# Side-chain swaps in a nanobody against the molybdopterin synthase sulfur carrier subunit

The target is a bacterial molybdopterin synthase sulfur carrier subunit.

Target sequence: MTVCVLIFAHLKSVLGADALTLSQPEGATVRDLLHQLQEVYPALTPWLESTRVAVNREYATLDTLLHHGDEVALIPPVSGG

Starting nanobody, numbered sequentially along the chain: DVQLQASGGGSVQAGGSLRLSCVASQNDSYINAMGWYRQVPGSQRERVALINQVHPIYAGSVEGRFTISRDNAKNSIYLQMNNLKPEDSAVYYCRAFASGSYWGQGTQVTVSS

Predicted structure:
């Protein structure tokens, strides 16, 4: 399956892109996606601890299941954290 | 599924060069990234170089000496290894990130003093 990862705020500059299309195994969770992002885009790693994740415009947990065509937003905190 | 076939390992003297090749020979139509990892006995595999959708990434110990490249038409990556050092000796593994994580067979690189 594939998901669309939407990149916001200063993460766009860190990554050099505003969206990614990523293949994931069936049954993958947000946790699985974040682990792959850290491996494939290691520049994100220092920022992911404080980053919230939304799936299809709703805040998600690490155990949230992903499905084909899901939009996964990486939402960093506003300044002053 | 993705099947990976790596080649190009061997023995060289310090300062020498080798080029590794890896071909993804299966029909996973979307590969997120491909790269090279290496392992010395008793250690975990470490990332050497990776090419994702945005840019290549290198381990600090190989930056400036190794170059990863990708041929999307052939689903292949290459690792040009120049100015090889004895600490570069390891088993090198090709890896692909797709609908799963896939590993090729290791290829031994040995750099002698």
């Amino acid at each position: 399956m594939t998901v669309c990862v939407l990149i916001f705020a200063h993460l766009k500059s860190v990554l050099g892109a505003d969206a990614l299309t990523l293949s994931q195994p069936e049954g993958a969770t947000v946790r699985d996606l974040l682990h792959q992002l850290q491996e494939v885009y290691p520049a994100l790693t220092p920022w992911l601890e404080s980053t919230r994740v939304a799936v299809n415009r709703e805040y998600a947990t690490l155990d949230t299941l992903l499905h084909h065509g899901d939009e996964v937003a990486l939402i960093p905190p506003v300044s002053g954290g | 599924d993705v099947q990976l076939q790596a080649s190009g390992g061997g023995s060289v003297q310090a300062g020498g060069s080798l080029r590794l090749s890896c071909v993804a020979s299966q029909n996973d139509s979307y590969i997120n990234a491909m790269g090279w990892y290496r392992q010395v006995p008793g250690s975990q595999r470490e990332r050497v170089a990776l090419i994702n959708q945005v840019h290549p990434i290198y381990a600090g110990s190989v930056e400036g000496r190794f170059t990863i490249s990708r041929d999307n038409a052939k689903n292949s990556i290459y690792l040009q290894m120049n100015n090889l050092k004895p600490e570069d000796s390891a088993v090198y593994y090709c890896r692909a990130f797709a609908s799963g994580s896939y590993w090729g067979q290791g290829t031994q690189v040995t750099v002698s003093s």

Every structure and outcome here reflects a prediction model's reading of the interface, and none is a laboratory measurement.

Candidate 1. N32K/N52Y alters the starting nanobody, which serves as the first parent. N32, in CDR1, hydrogen-bonds to the target's S23 backbone and Q36 and lies against L22; N52, in CDR2, bonds to the target's V40 backbone and rests on Y41. Predicted affinity is much lower. No reliable pose emerges, perhaps because larger side chains cannot fit where the asparagines bond, though either swap could be responsible.

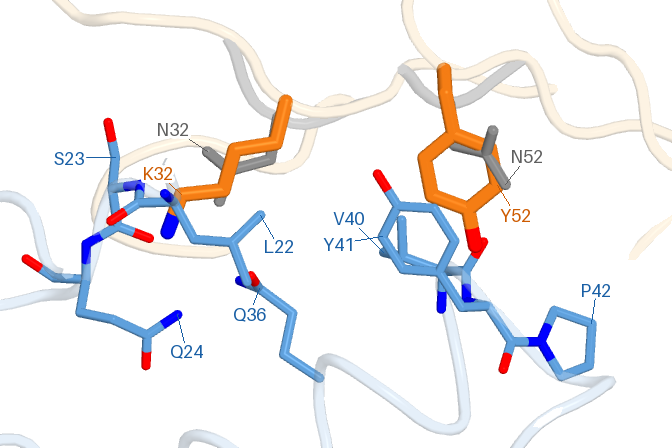
N32K/N52Y laid onto the parent's pose near target S23, Q36, V40 and Y41, with old side chains gray, new ones orange and target residues blue. Here and below, any dashes link polar atoms that lie close in one sampled model; a bond that most other predictions lack is treated as absent in the text.

Candidate 2. R95Y replaces the CDR3 arginine that forms a salt bridge with E39, on a target helix. The swap is computed to be strongly unfavorable. Tyrosine only grazes target V40, and the nanobody shifts, losing CDR1's hydrogen bonds to the target's S23 backbone as N32 moves toward L20 and T21. The charge pair probably helps hold the whole binder in register.

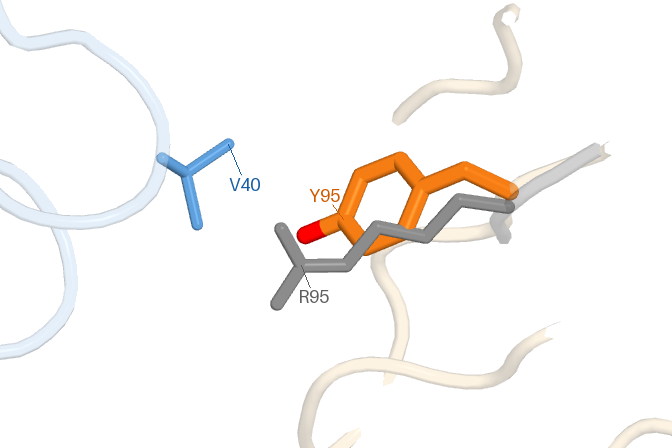
R95Y beside target V40, with the old binder laid onto the new pose.

Candidate 3. I57V/F97L trims I57 in CDR2, which touches target P42, and F97 in CDR3, which covers target E39 and V40. Predicted binding is essentially unchanged, and the parent stays. Both smaller residues keep those contacts, suggesting that moderate hydrophobic bulk suffices. Target Q36 trades its bond with binder N32 for one with the backbone of binder A98, and CDR2 loosens slightly.

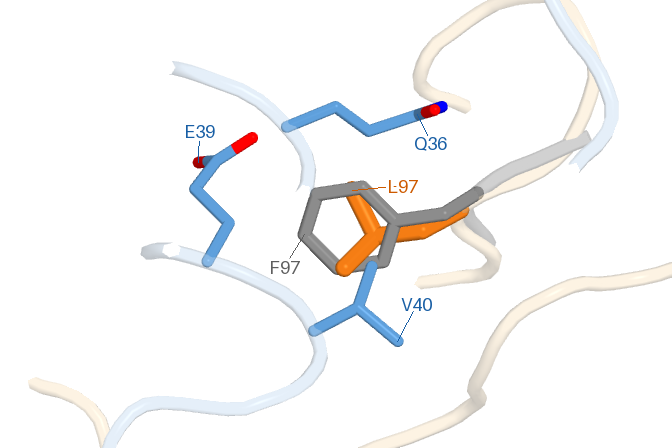
F97L with target Q36, E39 and V40.

Candidate 4. N32S/V54D shortens the asparagine bonded to target S23 and Q36 and puts a charge at CDR2's V54, which lies against target G16 and Y41. This is a far poorer predicted binder. The model cannot place it with confidence. Serine may fall short of asparagine's partners, or aspartate may be costly to bury against a ring.

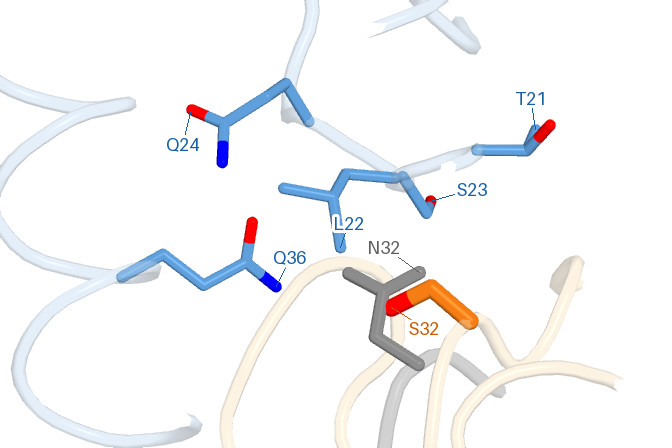
N32S among target L22, S23 and Q36.

Candidate 5. Y30S removes a CDR1 ring that rests on target T21, at a position whose backbone bonds to target S23. The computed effect is negligible, so the parent is retained. Serine loses the T21 contact but keeps the backbone bond, which suggests that the ring contributes little.

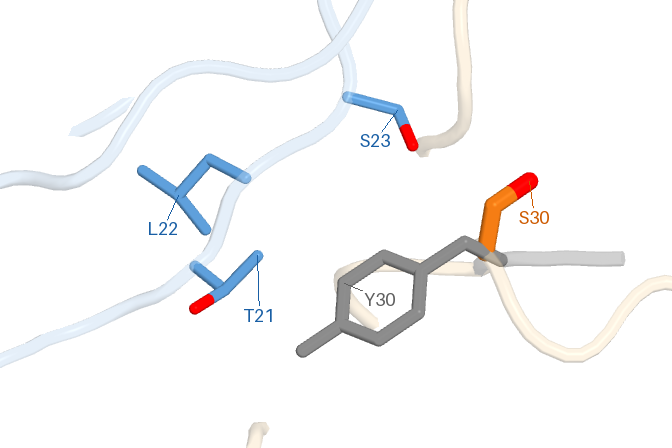
Y30S beside target T21, L22 and S23.

Candidate 6. F97W enlarges the aromatic residue lying over target E39 and V40. The swap is predicted to boost binding, and this candidate becomes the parent. Tryptophan still covers V40, extends to target Q36 and hydrogen-bonds to E39. An indole offers both a broad face and an NH donor, which plausibly suits a helix surface where nonpolar and acidic residues sit side by side.

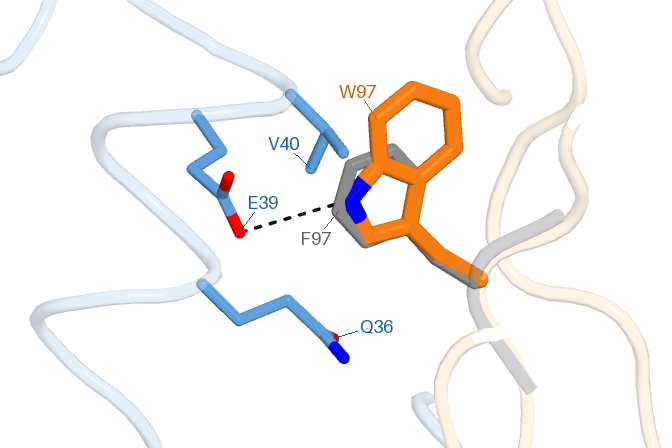
F97W against target Q36, E39 and V40.

Candidate 7. Y30S is now made in the W97 parent, where Y30's only steady contact is its backbone bond to target S23. Predicted affinity holds level, and the swap is not kept. The bond survives with serine, as is reasonable for an interaction made by the main chain.

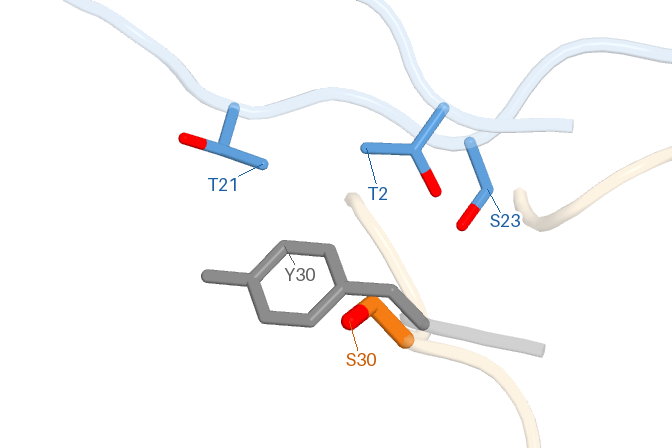
Y30S near target T2, T21 and S23.

Candidate 8. N52E/V54G changes the CDR2 residues that flank target Y41, with N52 also bonding to the target's V40 backbone and V54 touching G16. The pair is expected to hurt badly. No dependable pose is found. Glutamate adds length and charge while glycine removes packing and frees the loop, and their effects cannot be separated here.

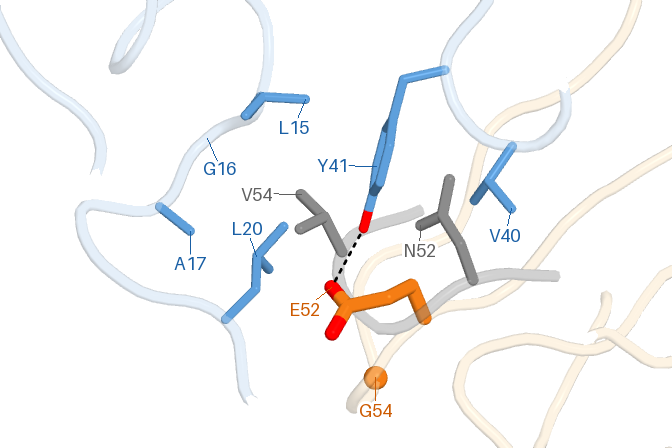
N52E/V54G near target G16, V40 and Y41.

Candidate 9. W97S takes away the indole that packs against target Q36 and V40 and bonds to E39. Predicted affinity is lower. Serine bonds to Q36, which loses its bond to binder N32, and the contacts with V40 and E39 disappear. Since leucine was tolerated and tryptophan favored, the position appears to need enough bulk to cover the helix.

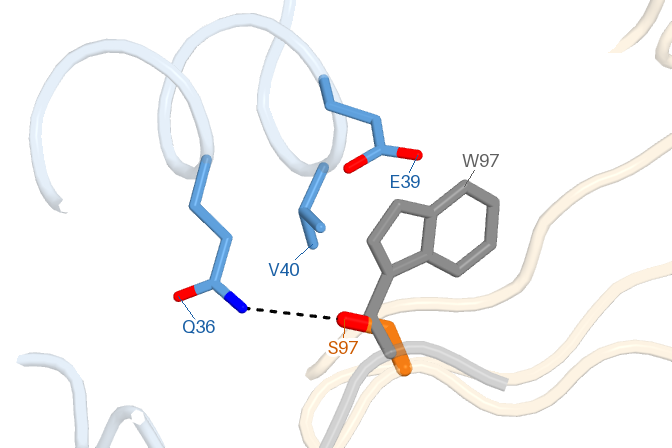
W97S with target Q36, E39 and V40.

Candidate 10. S29H changes a CDR1 serine that has no lasting contact with the target. The candidate is neither a better nor a poorer predicted binder, and the parent stands. Histidine finds no steady partner either, so this position probably lies outside the working interface.

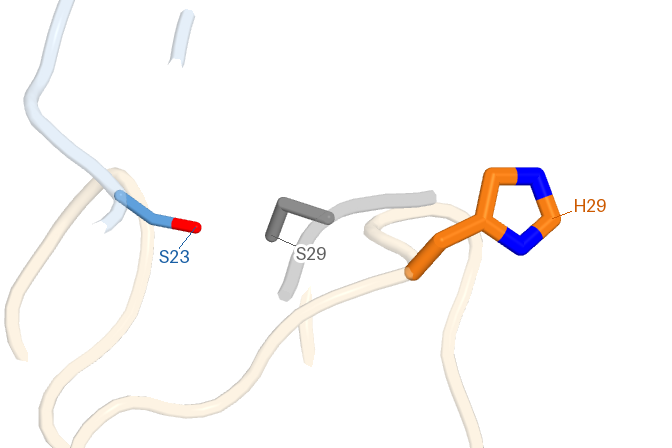
S29H near target S23.

Candidate 11. N52V, on its own, replaces the amide that bonds to the target's V40 backbone and rests on Y41. It is predicted to diminish binding sharply. Valine touches both residues but cannot make the hydrogen bond, and other bonds vanish too: binder Y30 to target S23, R47 to E39, and Q53 to Y41. Nonpolar contact seems a poor substitute for an amide that helps position its neighbors.

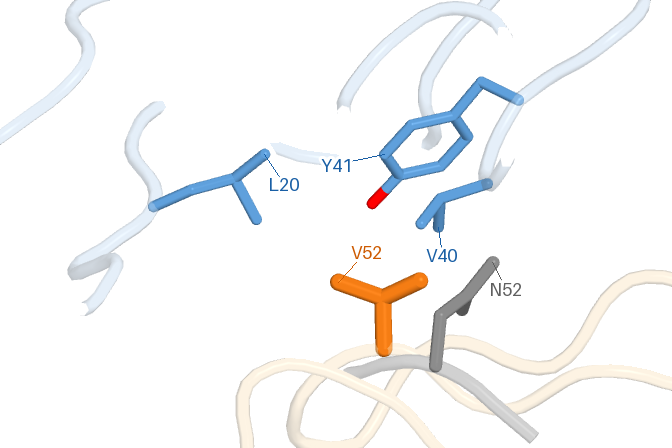
N52V beside target L20, V40 and Y41.

Candidate 12. N52E/S99V alters the asparagine bonded to the target's V40 backbone and a CDR3 serine that skims target S23, Q24 and P25. The combination is computed to be highly unfavorable. It yields no trustworthy pose. Given the result with N52V, losing the asparagine is the likelier cause, although the swap at 99 may contribute.

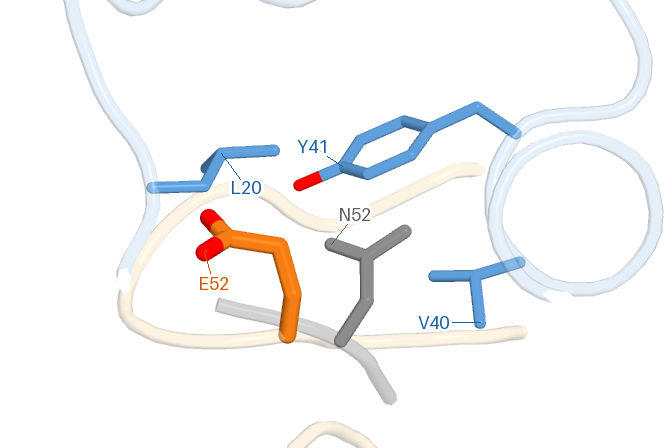
N52E beside target L20, V40 and Y41.

Candidate 13. A98H/S99V enlarges two peripheral CDR3 residues: both brush target S23 and Q24, with A98 also near Q36 and S99 near P25. The result is a poorer predicted binder. Yet H98 bonds to Q36 through its backbone, and V99 settles against Q24 and P25. These added contacts do not explain the decline.

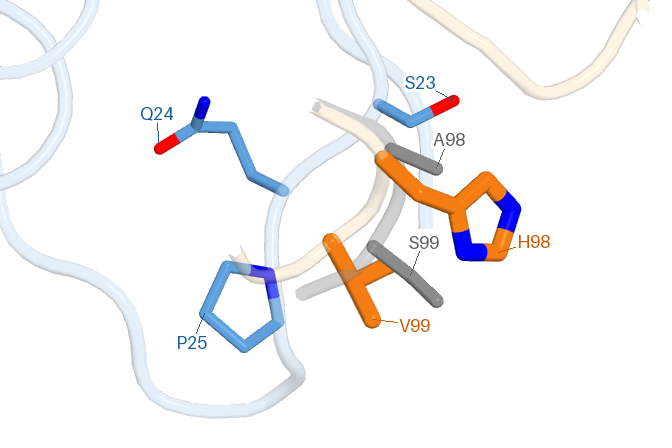
A98H/S99V near target S23, Q24 and P25.

Candidate 14. N32S/V54G shrinks both the residue bonded to target S23 and Q36 and the one lying against target G16 and Y41. Predicted affinity falls steeply. The model settles on no convincing pose. Lost hydrogen bonds and lost packing are both plausible causes, but neither position has been changed alone.

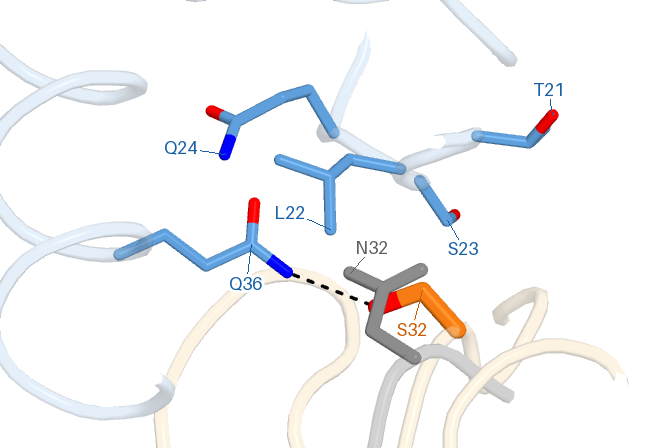
N32S with target L22, S23 and Q36.

Candidate 15. N52D turns the amide that bonds to the target's V40 backbone into a carboxylate of similar shape. The swap is expected to hurt. Aspartate bonds to target Y41 instead, while binder Q53 loses its bonds to target T21 and Y41, and binder R47 lets go of target E39. Like valine, aspartate has no side-chain donor for a backbone carbonyl; its remaining polar contact may explain why the penalty is milder.

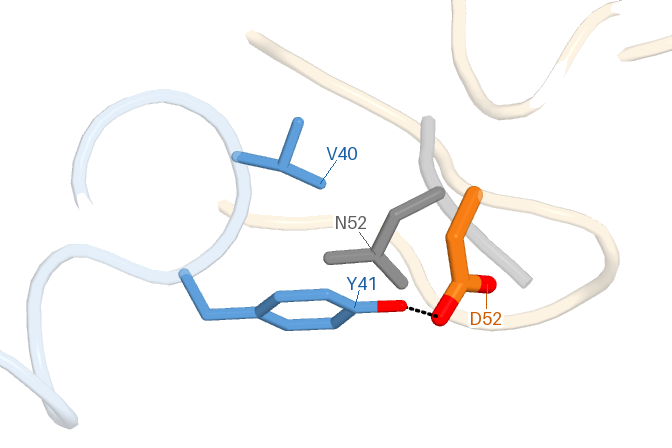
N52D with target V40 and Y41.

Candidate 16. L50I moves the branch point of a CDR2 side chain that presses on target V40. Predicted binding is about the same, leaving the parent in place. Isoleucine touches target E39 and V40 only lightly, and binder R47 loses its bond to E39, but binder N52 now packs against V40. Preserving hydrophobic volume may be what matters.

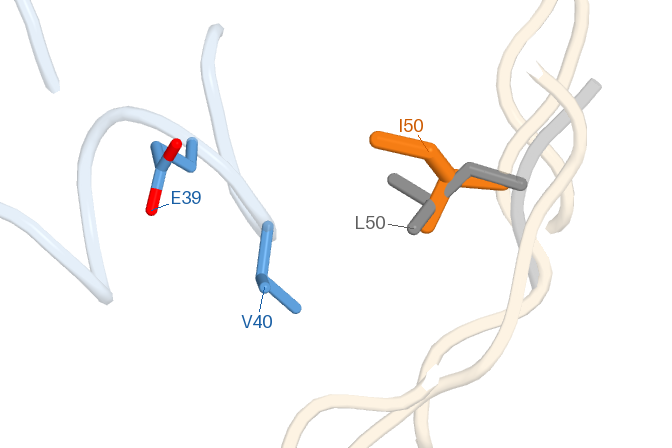
L50I near target E39 and V40.

Candidate 17. Y30L/S99D changes Y30, whose backbone bonds to target S23, and S99, which skims target S23, Q24 and P25. Predicted affinity is higher, and both swaps pass into the new parent. Leucine keeps the backbone bond and lies against T21 and L22 on the target strand, while aspartate remains peripheral. The added nonpolar packing is an appealing explanation, but neither swap is tested alone.

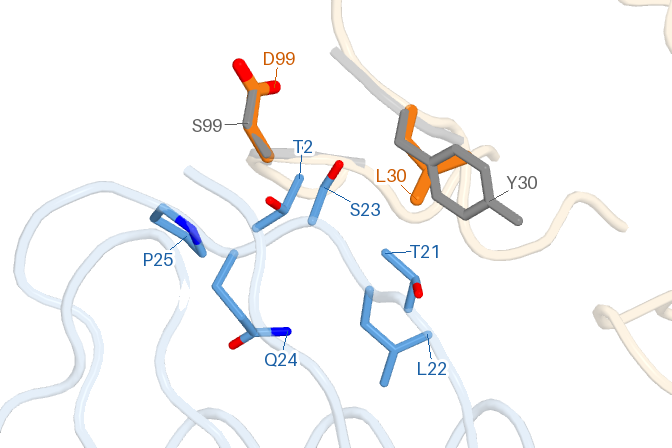
Y30L/S99D alongside target T21, L22, S23, Q24 and P25.

Candidate 18. L50A cuts back the leucine resting on target V40. This is computed to be very unfavorable. Alanine scarcely reaches V40, binder N52 switches its bond from the V40 backbone to target Y41, and binder Q53 loses its bonds to target T21 and Y41. Because isoleucine was tolerated, the likely cause is missing bulk that supported CDR2's hydrogen bonds.

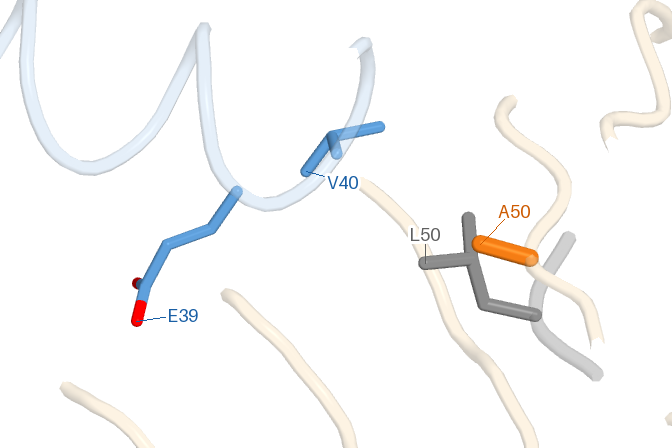
L50A near target E39 and V40.

Candidate 19. S29N/D99E changes S29, which now brushes target S23, and D99, in light contact with target S23, Q24 and P25. The prediction shows no appreciable change, and the parent is kept. N29 has no steady contact and E99 stays at the margin, so both positions appear to tolerate these polar alternatives.

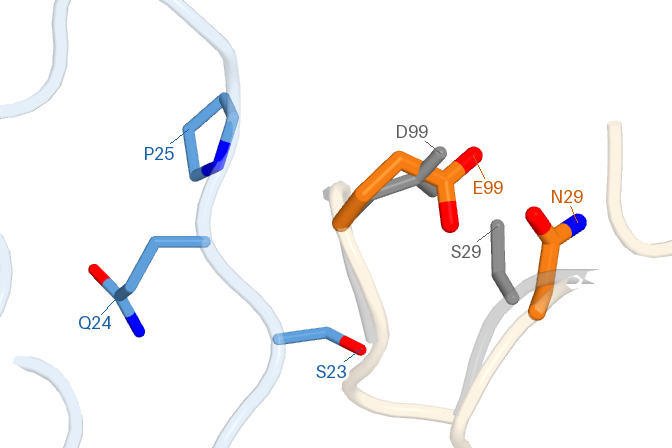
S29N/D99E near target S23, Q24 and P25.

The best design overall is candidate 17, which carries Y30L/F97W/S99D. It is a better predicted binder than the start, with a confidently modelled interface.

Final sequence: DVQLQASGGGSVQAGGSLRLSCVASQNDSLINAMGWYRQVPGSQRERVALINQVHPIYAGSVEGRFTISRDNAKNSIYLQMNNLKPEDSAVYYCRAWADGSYWGQGTQVTVSS

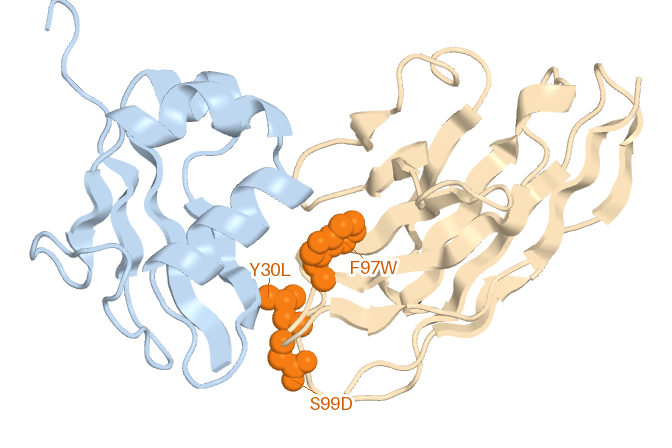
The final complex, with the target pale blue, the binder pale orange and side chains that differ from the start as orange spheres.

The predictions favor a binder that grips both the target's T21–S23 strand and its Q36–P42 helical patch. On the binder, they favor arginine at 95 to pair with target E39, asparagine at 52 to bond to the V40 backbone, leucine or isoleucine at 50 to support the contact with V40, and tryptophan at 97 to cover the helix while bonding to E39. Binder Q53 links target T21 and Y41, and a modest hydrophobic residue at 57 meets target P42. Binder N32 and V54 look worth keeping, although they were changed only in pairs.

Along the strand, position 30 supplies a backbone bond with each side chain tried, and leucine there is favored in combination with D99. Position 29 appears permissive. The predictions argue against small residues at 50 or 97, replacing N52 or R95, and combining H98 with V99. New contacts generally fail to compensate when the hydrogen bonds around target V40 and Y41 are disturbed.